Researcher: The target is a Sel1 repeat family protein from Saccharophagus degradans: MYSIGLGYGFAGKHNLEKAYYILAAAEEVPAAYLALGNIYRESDMDQAIAWYVRFANTKSEGYGYGAYMLSGIYQKLEQPEKASYWLSVCIESSMGADCVK

The starting nanobody, numbered sequentially along its chain, is: EVQLVESGGGLVQPGGSLRLSCAASGRSISFYAMAWFRQAPGQEREFVAGIAGIGGHTLYADSVRGRFTNSRDNSKNTLYLQMNSLRAEDTAVYYCAAVNLSRFSLSSRPDGIDYWGQGTLVTVSS

Modelled complex:
């Protein structure tokens, strides 16, 4: 399901891309959580946050990038305690110093 | 930010093989979708091969599928392109490319690319 979503995204068919990421997320594929967070980031911030949190909590490959996105989002929302929390989660990941600009 | 440096280009005969390397520095390549693009004289840059940053899914342009293999070695922070059965049509400057995971896992469009290497020339000629 996730690989099919990647193929549709590559082809520019973003409605199908999103649909297959939703199916992959139902099968608990962590990469689909990140992809859905990215999709919703510009249209539905509450959903984007929920998907990034789910991704970061998996602690799977790349989870620190979910925390990186959450830290940035909470900075924009002027919620510095949450921004600091997610920054610390990012720094503890293999991203380390890459979490800071 | 990540810096990308390609190597391994050169002159090769039709049917031959060549291996390109893209050494990355500044950040781990595991946090990017990585790709190879190429540009022949008088043409637009075109997608060749890509690897998703999460899960390592690979995609290939139809023109290279079955002949080229894209891979990465996270411990060496390096992306590779093994090119077999080379043809004159494969002559181009080959570019290493990286995309932030906040945009696309893989992209066929040059304008979707965040970081480029300088390119390495591959010439396929008898």

Modeller: Every structure and outcome here comes from prediction, not from measurement.

Researcher: Take S102Y with R103K, both in CDR3. Ser102 touches target Met69 and hydrogen-bonds through its backbone to target Arg41 and Tyr65, while Arg103 grazes target Asn38.

Modeller: Predicted binding is weaker, so the starting design remains the parent sequence. The variant finds no reliable placement on the target, which leaves no contacts to explain the loss.

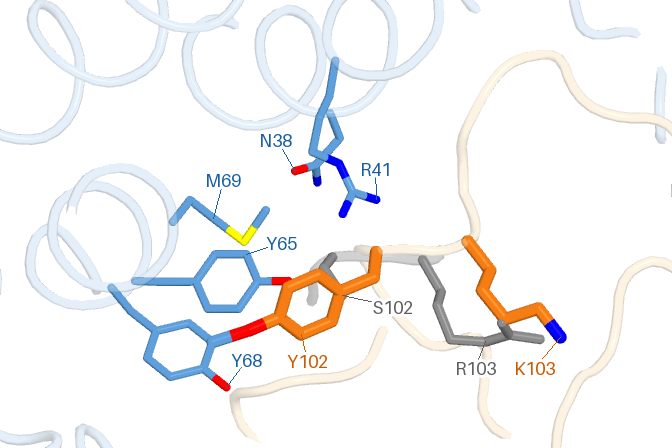
S102Y and R103K near target Asn38, Arg41, Tyr65 and Met69, with old side chains gray, new ones orange and target residues blue. These views use one predicted model apiece and draw its polar contacts as dashes; some don't hold up in repeat predictions, and the text doesn't count them.

Researcher: What about A52Y and H57Y in CDR2, plus S108A in CDR3? Ala52 brushes target Leu6, His57 touches Leu6 and hydrogen-bonds to target Ser3, and Ser108 both touches target Phe10 and bonds to its backbone.

Modeller: Computed binding goes up, and all three swaps carry forward. Tyr52 rests on target Leu6, Tyr57 covers target Tyr2, Ser3 and Leu6, and Ala108 stays against Phe10. The larger rings may bury this helix well enough to outweigh the lost hydrogen bonds, though no swap is isolated.

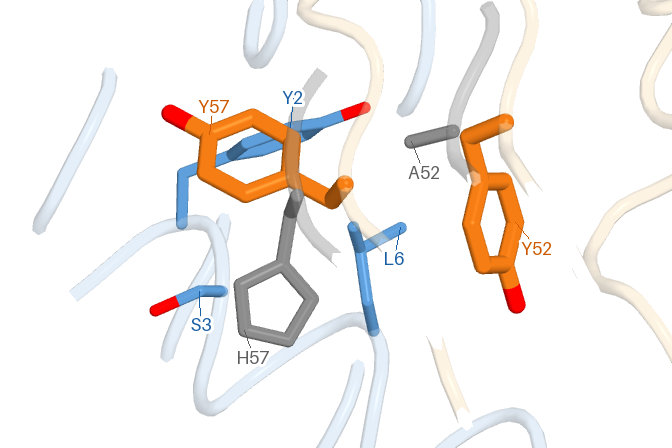
H57Y and A52Y beside target Tyr2, Ser3 and Leu6.

Researcher: And I54V, S102Y and A108G? Ile54, in CDR2, touches target Ala31, Ser102 meets target Tyr65 and Met69, and Ala108 lies on target Phe10.

Modeller: The combination is predicted to be severely damaging and is dropped. Its docking is too uncertain to read, so no single swap can be blamed.

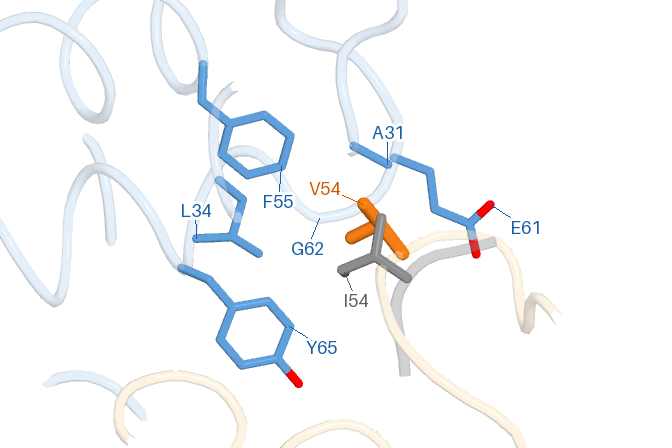
I54V among target Ala31, Leu34, Phe55 and Tyr65.

Researcher: Suppose S102Y comes with A33S. Ser102 still meets target Tyr65 and Met69, and Ala33, in CDR1, has no consistent contact.

Modeller: This variant comes out ahead in the prediction and becomes the parent sequence. Tyr102 keeps the backbone bond to Tyr65 and lies against Met69 and target Arg41, while Ser33 makes no lasting contact. An aromatic ring suits those long side chains, but its earlier showings suggest that any benefit depends on the accompanying swaps.

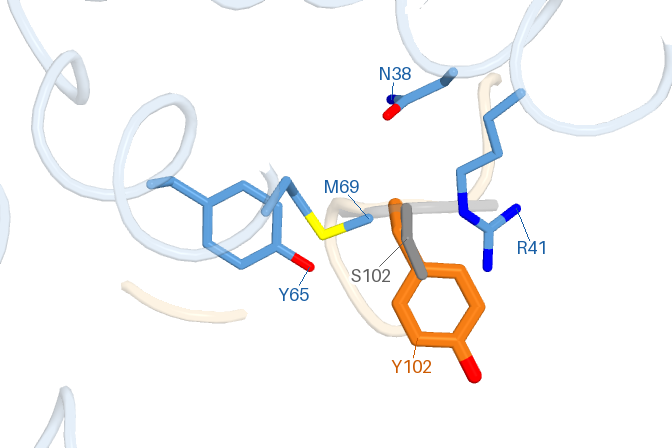
S102Y with target Asn38, Arg41, Tyr65 and Met69.

Researcher: How do Y52L and A108M fare? Tyr52 leans on target Leu6, and Ala108 on target Phe10.

Modeller: Predicted binding is much weaker, and neither is kept. Leu52 touches target Tyr2 and Leu6, and Met108 still meets Phe10, but binder Ser105 leaves target Gly9. Methionine's bulk might displace CDR3, or leucine might substitute poorly for the ring.

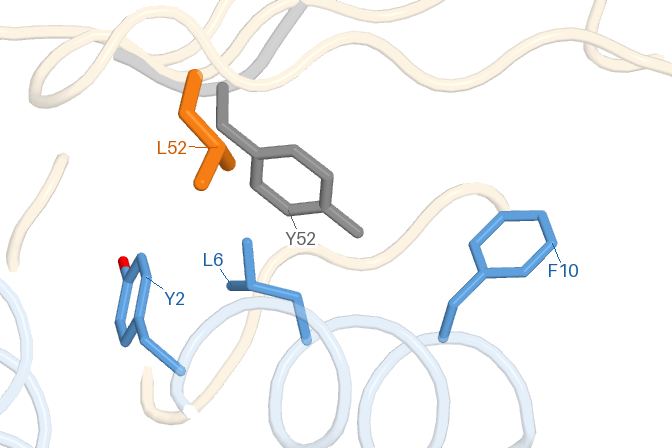
Y52L near target Tyr2, Leu6 and Phe10.

Researcher: Consider Y52G, R103K and S105A. Tyr52 covers target Leu6, Arg103 skims target Asn38, and Ser105, in CDR3, sits against target Gly9.

Modeller: Computed binding falls sharply, so the parent sequence stands. Gly52 loses steady contact, Ala105 only brushes target Leu6, Glu17 and Tyr21, and Lys103 still skims Asn38. Stripping away two packing contacts at once is a plausible cause.

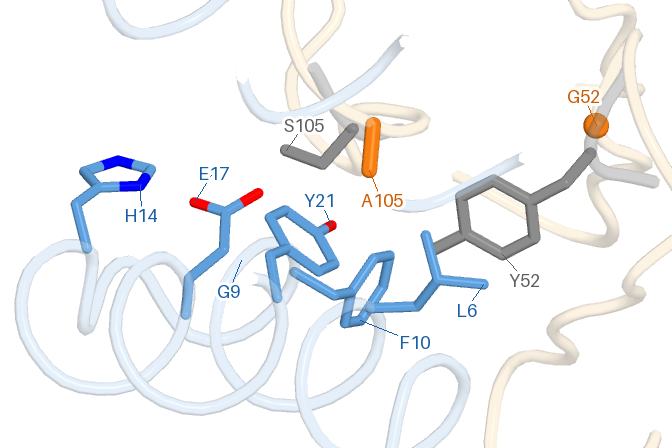
S105A and Y52G near target Leu6, Gly9, Glu17 and Tyr21.

Researcher: What happens with Y57F and S105V? Tyr57 touches target Tyr2 and Leu6, and Ser105 touches target Gly9.

Modeller: The pair is predicted to weaken binding and is set aside. Phe57 meets target Ser3 and Leu6 but no longer Tyr2, and Val105 remains on Gly9. Each swap removes a hydroxyl, so polarity may matter at either site.

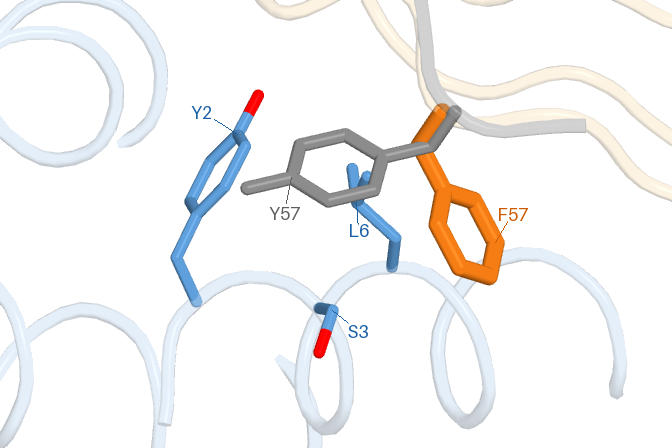
Y57F beside target Tyr2, Ser3 and Leu6.

Researcher: And S107I alone? Ser107, in CDR3, just reaches target Phe10.

Modeller: It comes out behind in the prediction and is not retained. Ile107 makes no consistent target contact, so in this setting the loop apparently gains a greasy side chain with nothing to bury it against.

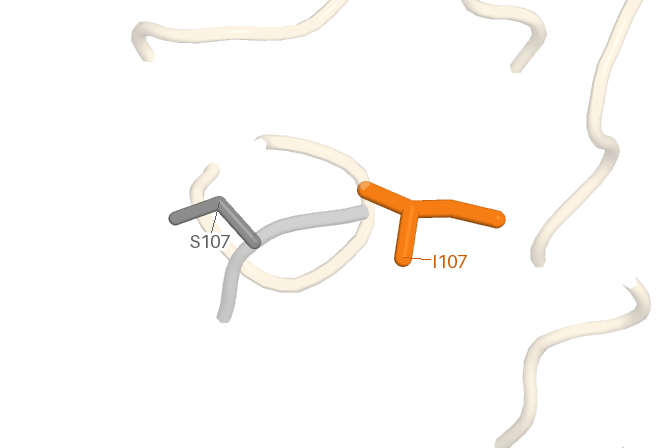
S107I, with the old binder laid onto the new pose and no target residue close enough to draw.

Researcher: Take Y52A and A108S, which restore two starting residues. Tyr52 currently sits on target Leu6, and Ala108 on target Phe10.

Modeller: Computed binding goes down, and the parent sequence holds. The nanobody shifts, with Ala52 only grazing target Tyr2 and Leu6 and Ser108 losing steady contact. Binder Tyr57 also leaves Leu6, and framework residues Ala35 and Phe37 meet Phe10 in place of binder Leu59. The replaced pair may help seat the nanobody on this helix.

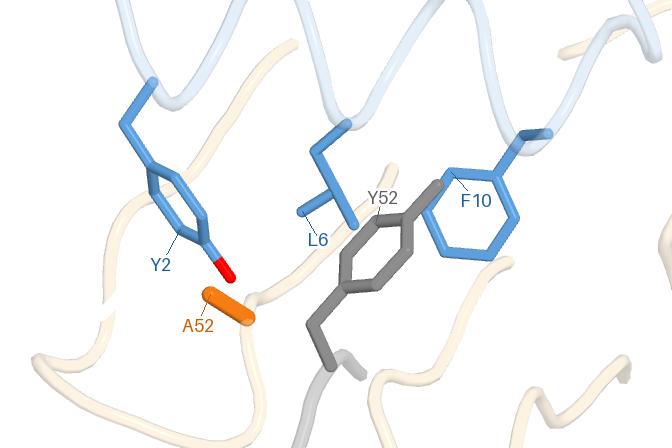
Y52A near target Tyr2, Leu6 and Phe10.

Researcher: What does Y52N do by itself, given that Tyr52 rests on target Leu6?

Modeller: Predicted binding is weaker, so tyrosine stays. Asn52 still touches Leu6 and adds a hydrogen bond to target Tyr2, while binder Phe104 moves from target His14, Glu17 and Ile39 toward Tyr2, Leu34 and Ala35. The new bond seemingly cannot make up for the ring's broad surface.

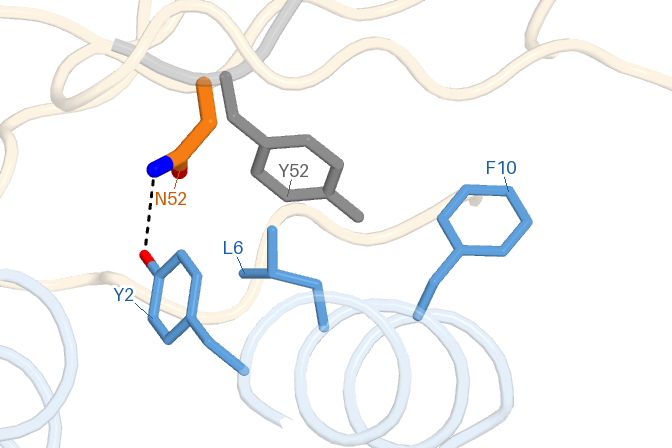
Y52N with target Tyr2, Leu6 and Phe10.

Researcher: How about Y52V with S105L? The old residues touch target Leu6 and Gly9, respectively.

Modeller: They are predicted to weaken binding greatly and are discarded. No dependable pose emerges, so there are no contacts to show why.

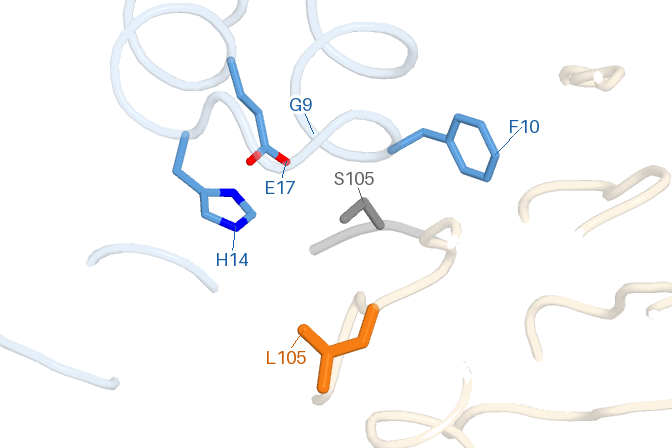
S105L near target Gly9, Phe10, His14 and Glu17.

Researcher: And N100E? Asn100 lies in CDR3 and has no stable contact with the target.

Modeller: The swap is predicted to be advantageous and joins the parent sequence. Glu100 has no stable contact either, so the interface does not explain the gain. The added negative charge might act on loop shape or through longer-range electrostatics.

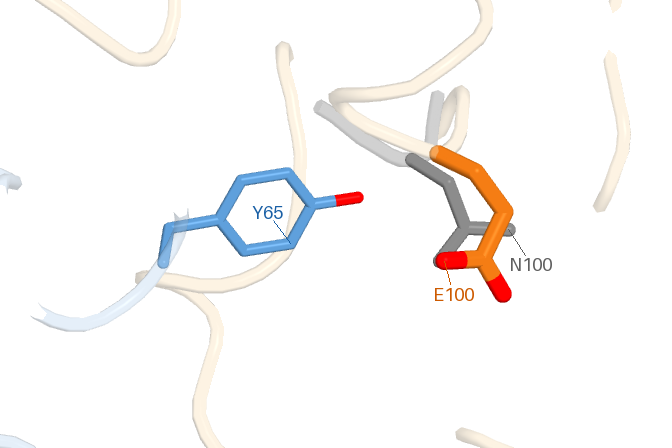
N100E with target Tyr65.

Researcher: Consider R27Y and A108K. Arg27, in CDR1, hydrogen-bonds to target Tyr68, and Ala108 touches target Phe10.

Modeller: This variant falls far behind in the prediction and is dropped. Tyr27 lies on target Asp98 and Lys101 without the bond to Tyr68, and binder Phe31 loses Tyr68 and Asp98. Lys108 remains on Phe10. Disturbing CDR1 could be costly, as could a long, charged side chain beside that hydrophobic ring.

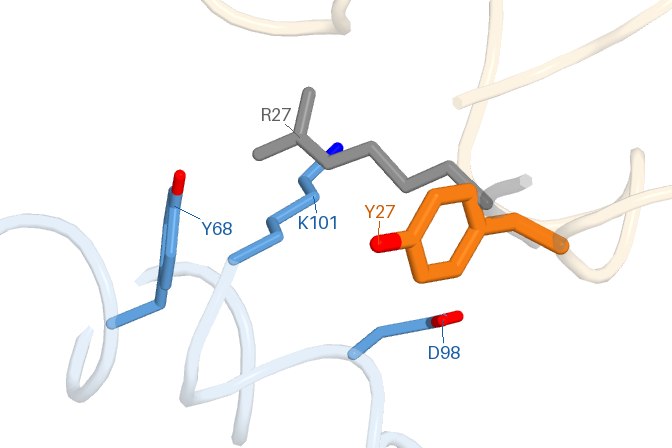
R27Y among target Tyr68, Asp98 and Lys101.

Researcher: What about I54L and G55D in CDR2? Ile54 touches target Ala31 and Leu34, while Gly55 brushes target Glu61.

Modeller: Computed binding goes down, leaving the parent sequence unchanged. Leu54 adds contacts with target Phe55 and Gly62, and Asp55 hydrogen-bonds to target Tyr2, but binder Tyr57 loses Tyr2. The loop may need glycine's flexibility, or aspartate may sit poorly near the acidic Glu61.

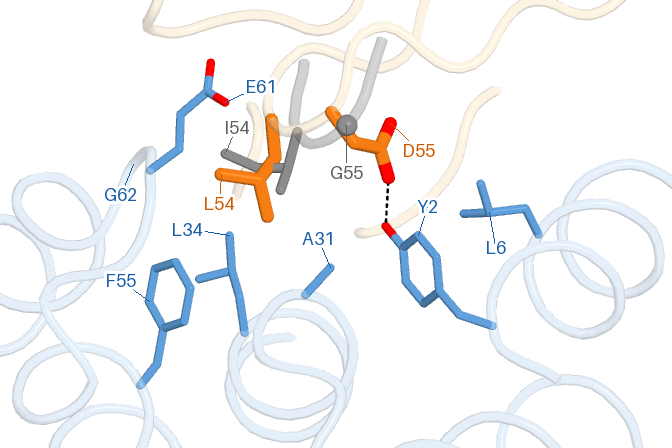
I54L and G55D near target Tyr2, Ala31, Leu34, Phe55 and Glu61.

Researcher: And Y52W with L101G? Tyr52 touches target Leu6 and bonds to its backbone. Leu101, in CDR3, lies on target Tyr65 and makes a backbone hydrogen bond to target Asn38.

Modeller: Predicted binding is far weaker, and both are rejected. Trp52 spans Leu6 and target Phe10 without the hydrogen bond. Gly101 hardly reaches Tyr65 and loses the bond to Asn38, while CDR1 lets go of target Tyr68. Leucine's absence probably loosens this central contact, though tryptophan may share the blame.

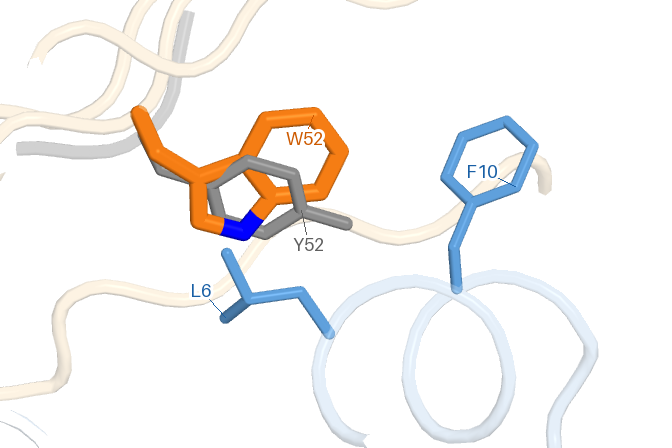
Y52W beside target Leu6 and Phe10.

Researcher: Take Y102S and S107M. Tyr102 lies on target Arg41 and Met69, with a backbone bond to target Tyr65, and Ser107 grazes target Phe10.

Modeller: The pair is predicted to be tolerated, with little change, and the parent sequence stays. Ser102 keeps Met69 and the backbone bond, Met107 finds no steady partner, and CDR1 gains bonds to target Asp98 and Lys101. The ring at 102 therefore looks dispensable here, perhaps because the bond needs only the main chain.

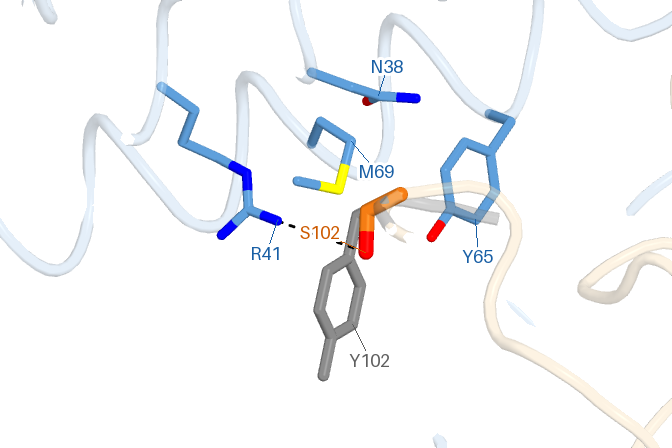
Y102S with target Asn38, Arg41, Tyr65 and Met69.

Researcher: What if S107I comes with A108G? Ser107 only skims target Phe10, while Ala108 rests on it.

Modeller: Computed binding rises sharply, and both swaps carry forward. Ile107 now lies against Phe10, with Gly108 just brushing it. In CDR1, Arg27 and Ser28 gain contacts with target Asp98, and Arg27 bonds to target Lys101's backbone. Isoleucine alone missed Phe10, so glycine may supply the room or flexibility to reach it, although Glu100 was also absent then.

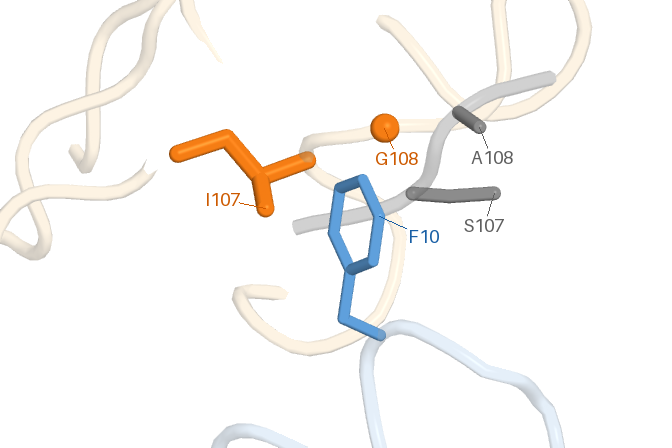
S107I and A108G beside target Phe10, with the old binder laid onto the new pose.

Researcher: How do G55P and R109H fare? Gly55 makes a backbone hydrogen bond to target Glu61, and Arg109, in CDR3, lightly touches target Phe10, Ala11 and Gly12.

Modeller: They are predicted to be very damaging and are not kept. Pro55 only brushes target Ala31 and Glu61, His109 has no steady contact, and CDR1 loses its recent gains. Proline stiffens a loop and has no backbone NH to donate, which could explain the lost bond to Glu61, but histidine's share is unresolved.

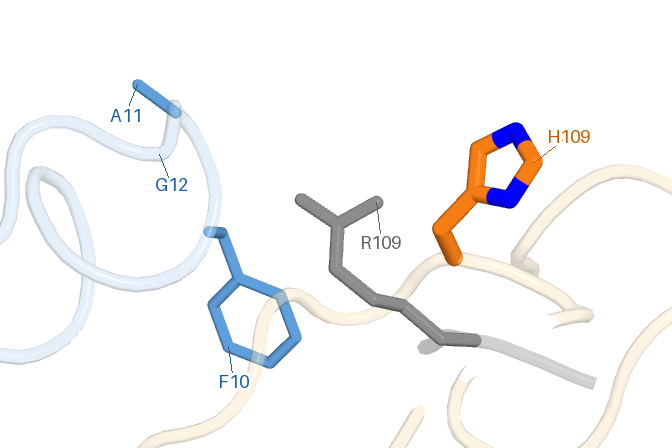
R109H near target Phe10, Ala11 and Gly12.

Researcher: And Y52P alone, replacing the tyrosine on target Leu6?

Modeller: Predicted binding is much weaker, so Tyr52 remains. Pro52 still touches Leu6, but binder Tyr57 loses target Tyr2, Leu101 loses its bond to target Asn38, and Phe104 leaves target Ala35. Proline likely distorts CDR2 and unsettles CDR3 in turn.

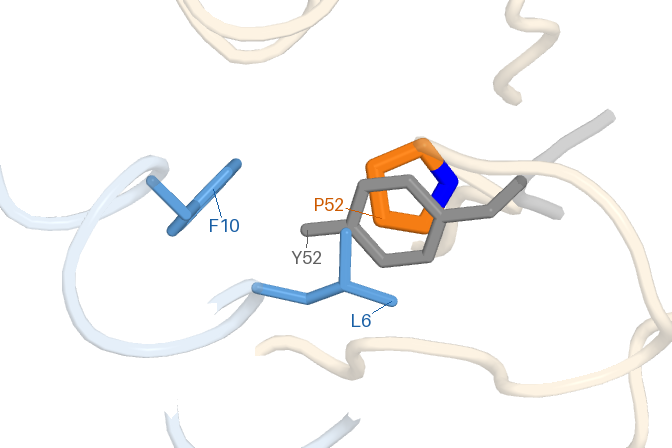
Y52P beside target Leu6 and Phe10.

Researcher: Which design is best overall?

Modeller: The one carrying A33S, A52Y, H57Y, N100E, S102Y, S107I and S108G relative to the start. Its modelled interface is confident, and its predicted binding is far stronger than the starting design's: EVQLVESGGGLVQPGGSLRLSCAASGRSISFYSMAWFRQAPGQEREFVAGIYGIGGYTLYADSVRGRFTNSRDNSKNTLYLQMNSLRAEDTAVYYCAAVELYRFSLIGRPDGIDYWGQGTLVTVSS

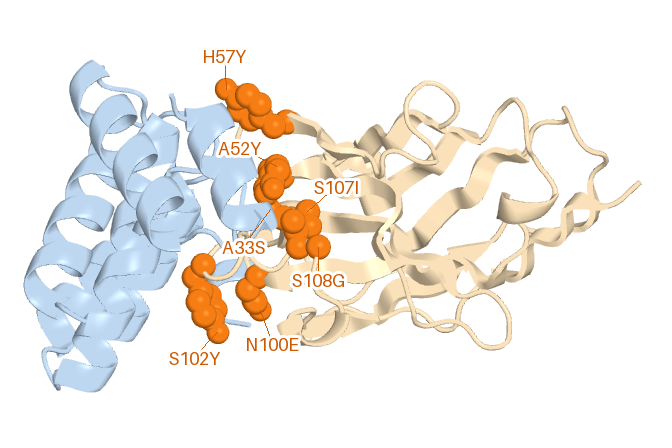
The final complex, with the target pale blue, the binder pale orange and side chains that differ from the start as orange spheres.

Researcher: What does this target want from a binder?

Modeller: The predictions favor hydrophobic cover for the target's first helix. Binder tyrosines at 52 and 57, along with Phe104, lie over target Leu6, while Phe47, Leu59 and Ile107 surround target Phe10, with isoleucine favored when paired with Gly108. A small, polar Ser105 fits against target Gly9 and bonds to target Glu17.

In the middle, they favor binder Ile54 on target Ala31, Leu101 on target Tyr65, and backbone bonds from positions 55, 101 and 102 to target Glu61, Asn38 and Tyr65. Tyrosine or serine can serve at 102, and Glu100 helps without a steady contact. In CDR1, Arg27 and Phe31 hold target Tyr68 and Asp98.

They disfavor asparagine or proline at 52, and every other variant replacing that tyrosine also falls behind. On the weaker evidence of combined swaps, they also argue against long side chains at 108, nonpolar ones at 105, and giving up Arg27, Gly55 or Leu101.